# Side-chain swaps in a minibinder against a DUF465 domain-containing protein

A cysteine lying on a helix face, flanked by hydrophobic side chains and bordered by charged ones, marked the centre of the site examined here. It belonged to a DUF465 domain-containing protein from Hyphomicrobiales, the target of a helical minibinder of 83 residues.

Target sequence: MPKVDVLNLELARARQRVKRAEISLNHAKEMLDEECGVGINLTLCSRIRSEKKRVAEARKRLMKIAPTASA

Starting binder: SEMVREAEAEAKEIIAILEKKLKKEKGKGKKGSKKYKKLFSQYQDVKGILAWLRKVADSGDPDDERVLRKLRRQARKILKEIQ

All structures and binding outcomes were computed, and none was tested by experiment.

In the starting model, binder helices 2 and 3 lay against that cysteine, C45, and the target's V38 and L42. Binder helix 3 also hydrogen-bonded to the target loop spanning E34 to G37, while salt bridges engaged target K29, D33, R49 and K52. Each mutant was made from, and compared with, the best design so far, termed the reference. All swaps were in the binder.

## 1. I49T

After I49T, the binder was predicted to bind much as before. I49, in helix 2, had rested against target V38, whereas the smaller, more polar threonine only grazed V38 and L42. Close packing here therefore appeared dispensable. The starting design remained the reference.

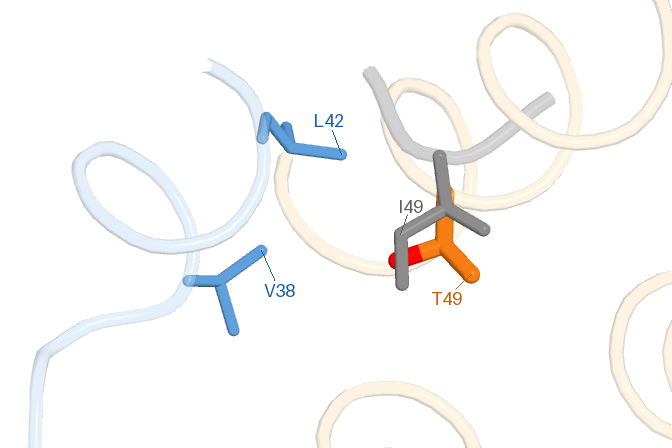
I49T beside target V38 and L42, with the old side chain in gray, the new one in orange and target residues in blue. Throughout, dashed lines are the polar contacts of just the one model drawn; the text goes by what most predictions agree on, which may be fewer bonds.

## 2. D64Y and Q74K

For D64Y with Q74K, predicted binding was far lower. In helix 3, D64 had formed a salt bridge with target R49, while Q74 had touched target V38 and hydrogen-bonded to N41 and the C36 backbone. The mutant could not be placed reliably and was dropped. Either swap might have been responsible, since tyrosine lacks the negative charge and lysine cannot accept a hydrogen bond as an amide does.

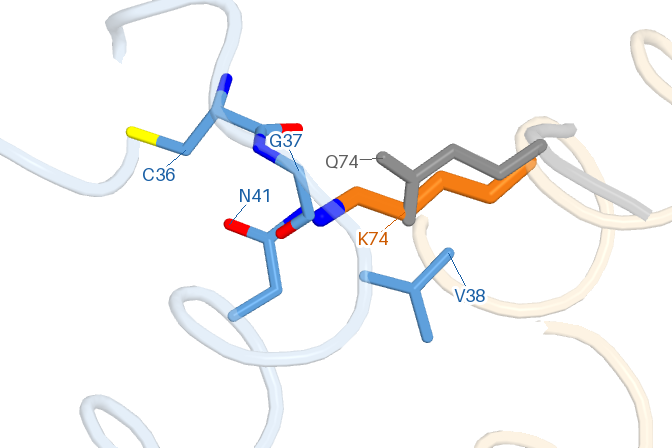
Q74K laid onto the earlier design's pose, near target C36, G37, V38 and N41.

## 3. V67F

Our model estimated that V67F left binding essentially unchanged. V67, in helix 3, had contacted target C45, and the phenylalanine ring reached L32, L44 and I48 as well. Covering more hydrophobic surface brought no evident advantage, and valine was retained.

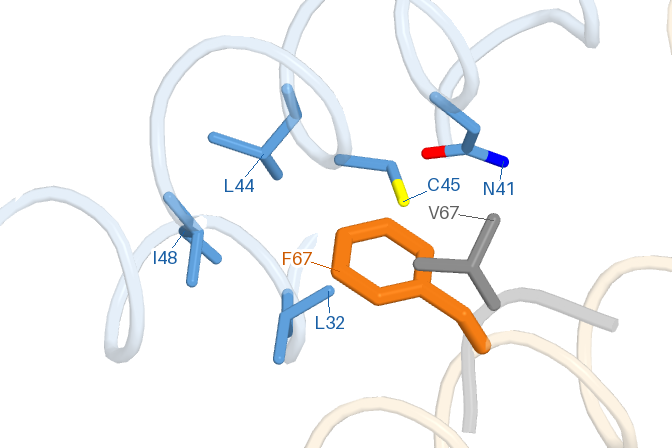
V67F among target L32, N41, L44, C45 and I48.

## 4. D61Y, V67K and L71K

Together, D61Y, V67K and L71K seemed to hurt modelled binding severely. The binder's loop residue D61 had paired with target K52, and V67 and L71 of helix 3 had covered target C45 and L42, respectively. No dependable arrangement emerged, and the mutant was discarded. Burying lysines against a hydrophobic patch was a plausible cost, although the lost acid could also have mattered.

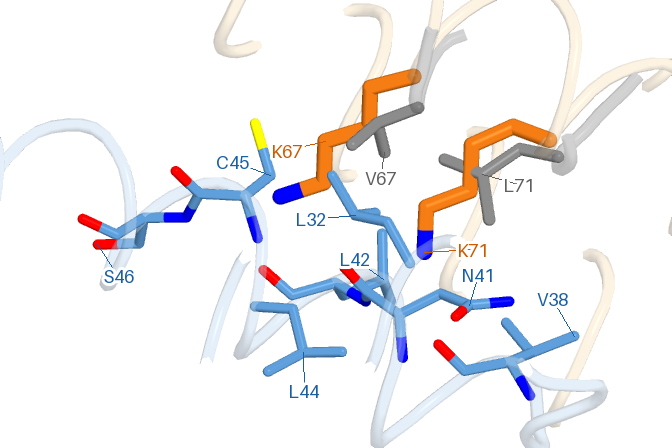
L71K and V67K superimposed on the earlier pose, with target residues including L32, L42 and C45.

## 5. D45L, L71R and Q74M

After D45L, L71R and Q74M, the binder was expected to bind far more loosely, so the reference stood. D45, in helix 2, had lain against target V38, and L71 against target L42. The new contacts were uncertain, but arginine brought charge to a hydrophobic position, and methionine could not reproduce the hydrogen bonds from Q74 to target C36 and N41.

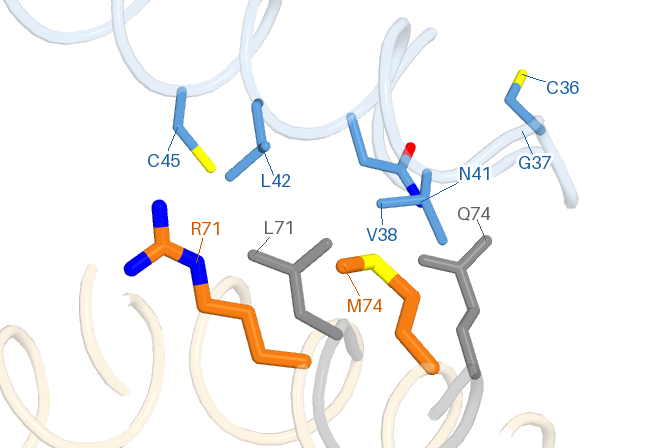
Q74M and L71R near target C36, V38, N41, L42 and C45.

## 6. D45Y and L71F

For D45Y with L71F, computed binding was much lower, and neither swap was kept. Aromatic rings replaced the side chains that had met target V38 and L42, and the complex became ill defined. Since phenylalanine preserved hydrophobicity, excess bulk at either position was a possible cause, as was removal of the aspartate's charge.

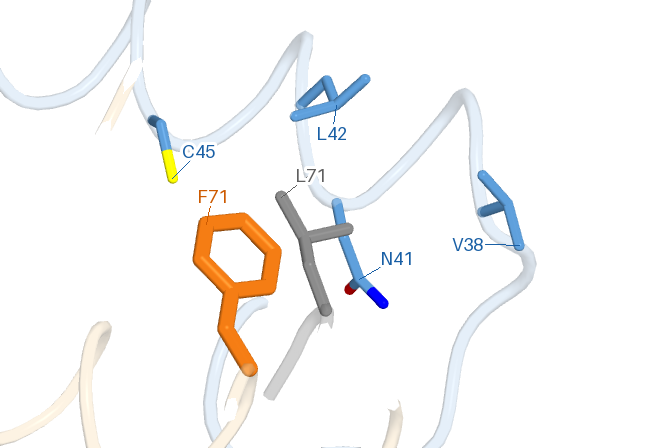
L71F beside target V38, N41, L42 and C45.

## 7. R5E and Q74N

Our model estimated that R5E with Q74N boosted binding, and this mutant became the reference. Position 5, in helix 1, had no lasting target contact before or after. N74 preserved the glutamine's packing against target V38 and its hydrogen bonds to N41 and the C36 backbone. Nearby, binder K70 exchanged a backbone hydrogen bond to target L32 for packing against it. A shorter amide may have made the same bonds with less flexibility to lose, but its effect was not separated from that of R5E.

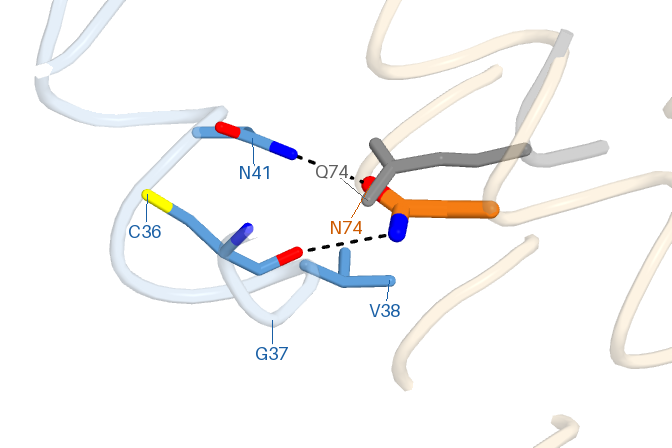
Q74N beside target C36, G37, V38 and N41.

## 8. N74S

In the prediction, N74S seemed to hurt binding. Serine lost the hydrogen bonds to target C36 and N41 and scarcely reached V38, and binder L71 lost contact with N41. New contacts from binder D63 to target K29, and from binder K70 to the target's L32 backbone, did not compensate. Serine was probably too short to span the gap, and asparagine stayed.

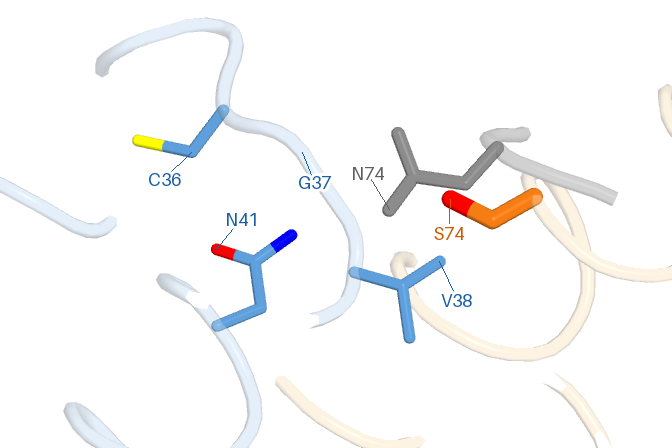
N74S with target C36, G37, V38 and N41.

## 9. W52F

After W52F, the binder was expected to bind about as well as the reference. Phenylalanine at this helix 2 position covered target L42 and C45 as tryptophan had, although binder D63 lost a contact with target L32. A smaller aromatic ring apparently sufficed, but with no gain, W52 was carried forward.

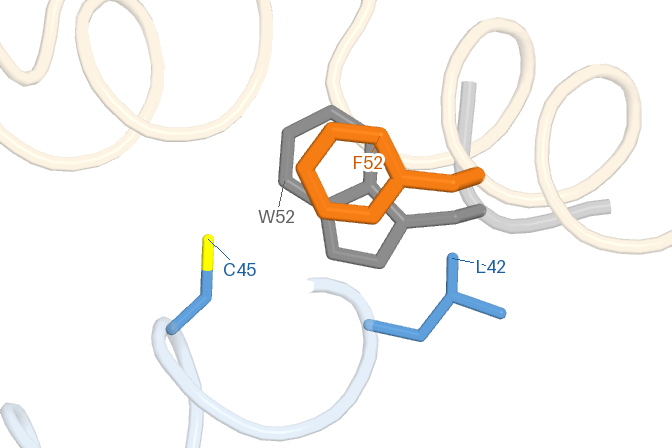
W52F against target L42 and C45.

## 10. K70H

For K70H, predicted binding was lower. From helix 3, K70 had lain along target L32 and N41, hydrogen-bonding to N41 and the backbone of M31 and E34. Histidine engaged only L32, through packing and a backbone hydrogen bond. Its short, rigid side chain probably could not match the lysine's reach, and extra packing by binder D63 and V67 did not make up the difference. Lysine was kept.

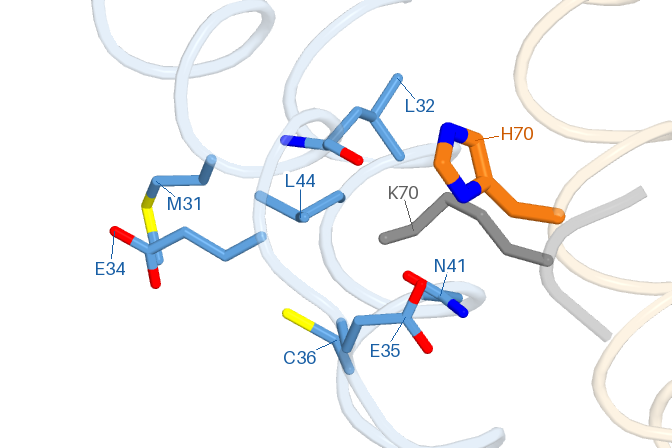
K70H among target residues including M31, L32, E34 and N41.

## 11. D45M and K70Y

Our model estimated that D45M with K70Y greatly diminished binding, and the pair was rejected. D45 had touched target V38, and K70 had donated hydrogen bonds in and around the target loop. A stiff aromatic ring may have suited that space poorly, but without a trustworthy placement or separate swaps, the cause remained open.

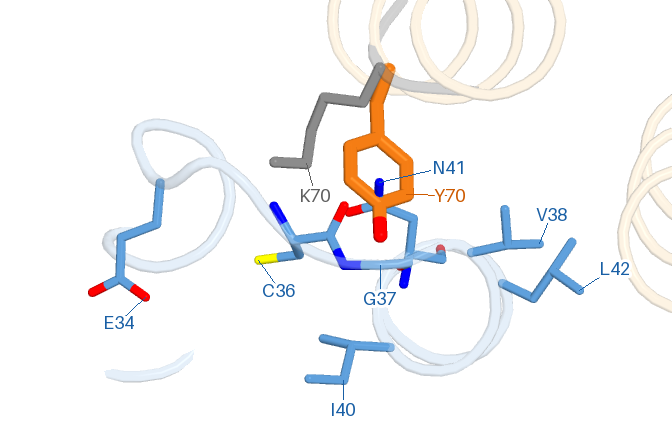
K70Y laid onto the earlier pose, near target residues including E34, C36, V38 and N41.

## 12. V67G

V67G seemed to help binding in the model, and the mutant became the reference. In the preceding reference, V67 had only skimmed target L32, N41, L44 and C45; glycine lightly touched L32 and C45. Binder V56 gained packing against target R49, while binder D63 lost contact with target L32. K70 gave up its hydrogen bonds to target M31 and N41 and bonded to the L32 backbone. Removing the side chain may have let the helices settle differently, although the earlier tolerance of phenylalanine argued against simple crowding.

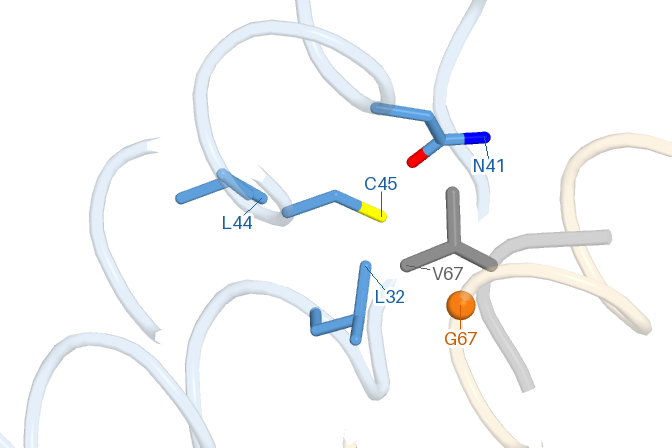
V67G opposite target L32, N41, L44 and C45.

## 13. M3F, A9K and E65R

After M3F, A9K and E65R, the binder was predicted to bind more tightly, and all three entered the reference. Neither positions 3 and 9 in helix 1 nor position 65 in helix 3 touched the target consistently, before or after. Binder R66 gained a hydrogen bond to the backbone of target K29 and lost packing against L32. These indirect shifts did not clearly explain the improvement.

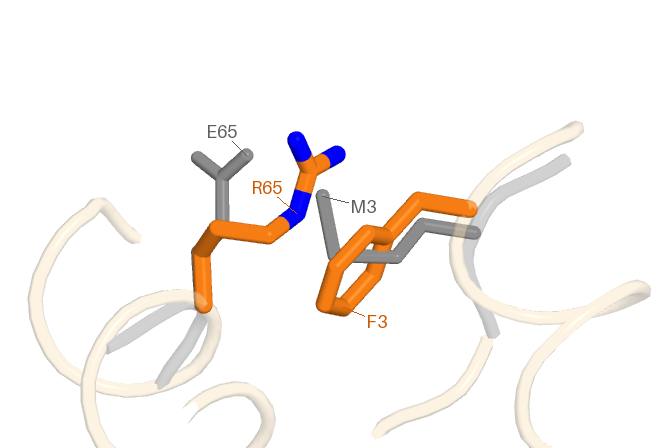
M3F and E65R, with no target residue close enough to be drawn.

## 14. I49H, W52Y and D63N

For I49H, W52Y and D63N together, modelled binding was far lower, and the reference was retained. I49 had met target V38, and W52 had by now spread across target L42, C45, S46 and R49. D63, in helix 3, had bridged target K29 and K52 while touching I48. The mutant's position was unresolved. Neutralizing that aspartate and adding polar groups to the packing face of helix 2 could both have contributed.

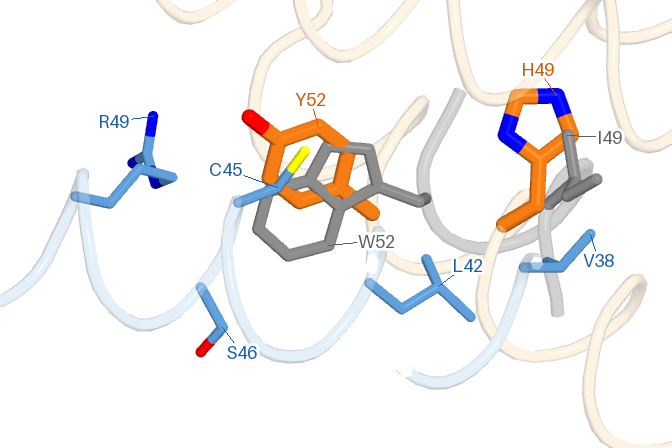
W52Y and I49H with target V38, L42, C45, S46 and R49.

## 15. D63E, L71F and K77L

Our model estimated that D63E, L71F and K77L sharply diminished binding, and it found no reliable complex. Glutamate kept the charge that had paired with target K29 and K52 but lengthened the side chain, while phenylalanine enlarged the residue facing target N41 and L42. K77, in helix 3, had made no persistent contact. The recurrence of L71F in a large loss suggested a shape constraint without proving one. None of the swaps was kept.

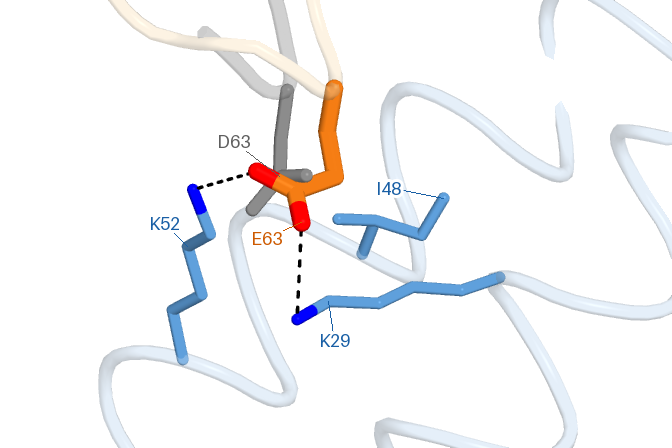
D63E near target K29, I48 and K52.

## 16. R73N

R73N seemed not to matter for predicted binding. The helix 3 arginine had formed a salt bridge with E35 in the target loop, whereas asparagine made no regular contact. That ion pair may have contributed little, as is common where water competes for the charges. The reference kept R73.

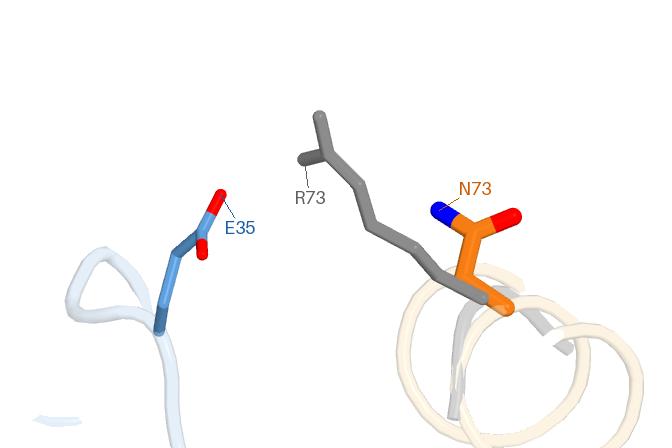
R73N beside target E35.

## 17. D45K, L71W and R73Y

After D45K, L71W and R73Y, the binder was expected to bind much more loosely and had no well-defined position, so the mutant was set aside. The swaps reversed the charge beside target V38, put a large indole where leucine had met target N41 and L42, and removed the partner of target E35. Because losing that salt bridge had been tolerated, the first two changes were the likelier causes.

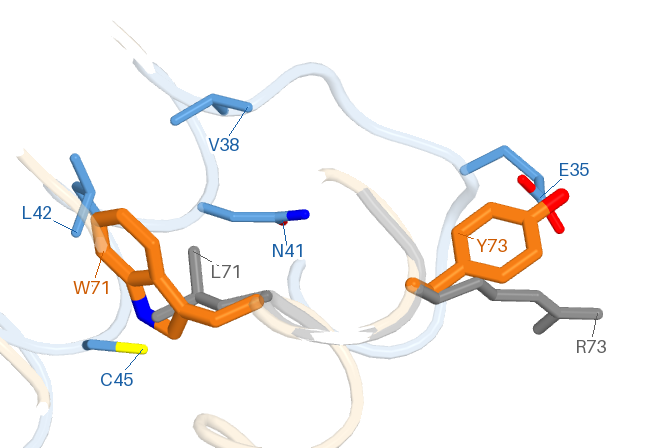
L71W and R73Y superimposed on the earlier pose, with target E35, V38, N41, L42 and C45.

## 18. D45V, L71D and R73A

For D45V, L71D and R73A, computed binding was far lower, and the reference stood. The original residues had contacted target V38, the N41 and L42 pair, and E35, respectively; contacts for their replacements could not be assigned. Aspartate resembles leucine in branching but is costly to strip of water, so it may have been a poor neighbour for target L42, although it was not tested alone.

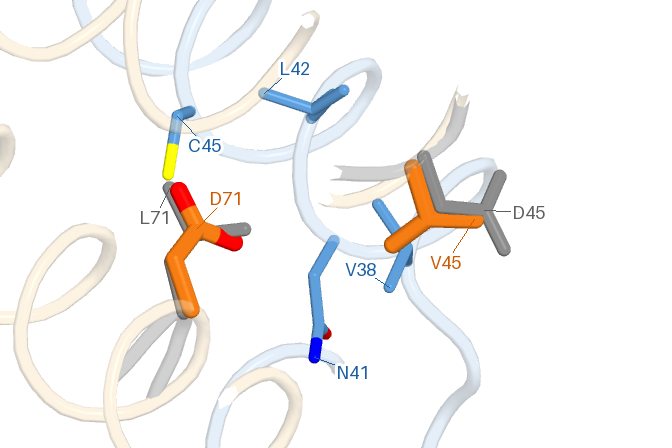
L71D and D45V laid onto the earlier pose, near target V38, N41, L42 and C45.

## 19. D63V, R66D and L71W

Our model estimated that D63V, R66D and L71W diminished binding severely, leaving no credible docking arrangement, and the swaps were dropped. Valine removed the charge that had bridged target K29 and K52. R66, in helix 3, had paired with target D33 and bonded to the K29 backbone, so an aspartate there risked repulsion. Tryptophan again added bulk opposite target N41 and L42. Any of these could have contributed.

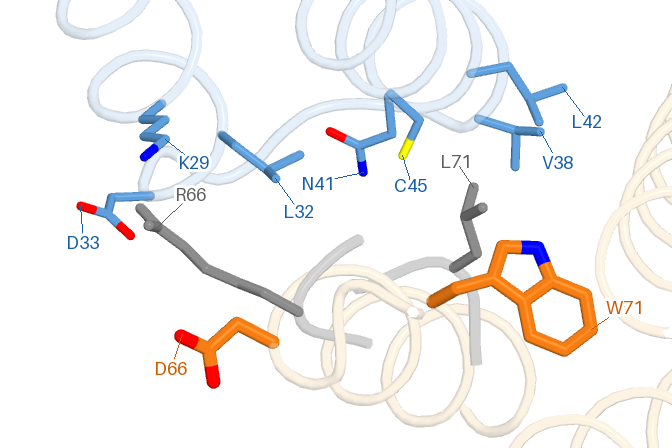
L71W and R66D superimposed on the earlier pose, with target residues including K29, D33, N41 and L42.

## The final design and the preferences of the site

The best design overall was mutant 13, which carried M3F, R5E, A9K, E65R, V67G and Q74N. It was predicted to bind far better than the starting design, and its interface was modelled with confidence.

Final binder: SEFVEEAEKEAKEIIAILEKKLKKEKGKGKKGSKKYKKLFSQYQDVKGILAWLRKVADSGDPDDRRGLRKLRRNARKILKEIQ

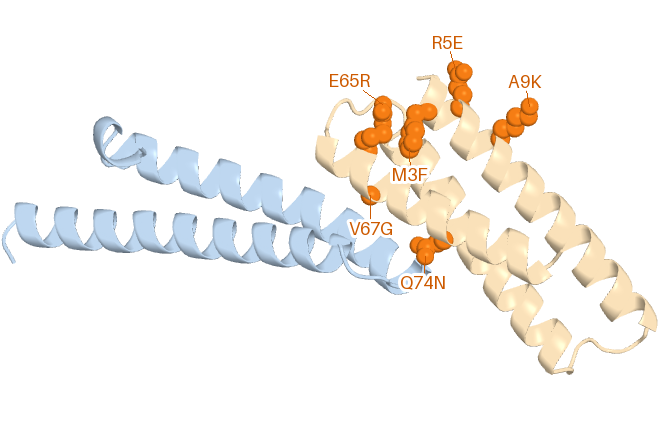
The whole final complex, with the target in pale blue, the binder in pale orange and side chains that differ from the start as orange spheres.

The predictions favored a hydrophobic centre on the binder, with W52 covering target L42, C45, S46 and R49, and L71 meeting target N41 and L42. Binder D45 and I49 lay against target V38, and V56 against target R49. Around them ran complementary charges: acids at binder positions 61, 63 and 64 faced target K29, R49 and K52, and arginine at 66 faced target D33. Every mutant that altered one of those charged residues, D45 or L71 fared far worse, although always with other swaps present, so their individual importance remained an inference.

Single swaps gave firmer guidance. Near the target loop, the predictions favored a long, flexible hydrogen-bond donor at binder position 70 and an amide at 74 able to reach target N41 and the C36 backbone. Position 52 accepted either tryptophan or phenylalanine, 49 tolerated threonine, 73 did not need its salt bridge, and 67 did best as glycine. On this evidence, the changes to avoid were histidine at 70, serine at 74 and, more tentatively, charged or aromatic side chains at 71, replacement of D45, and disruption of the salt bridges made by binder positions 61, 63, 64 and 66.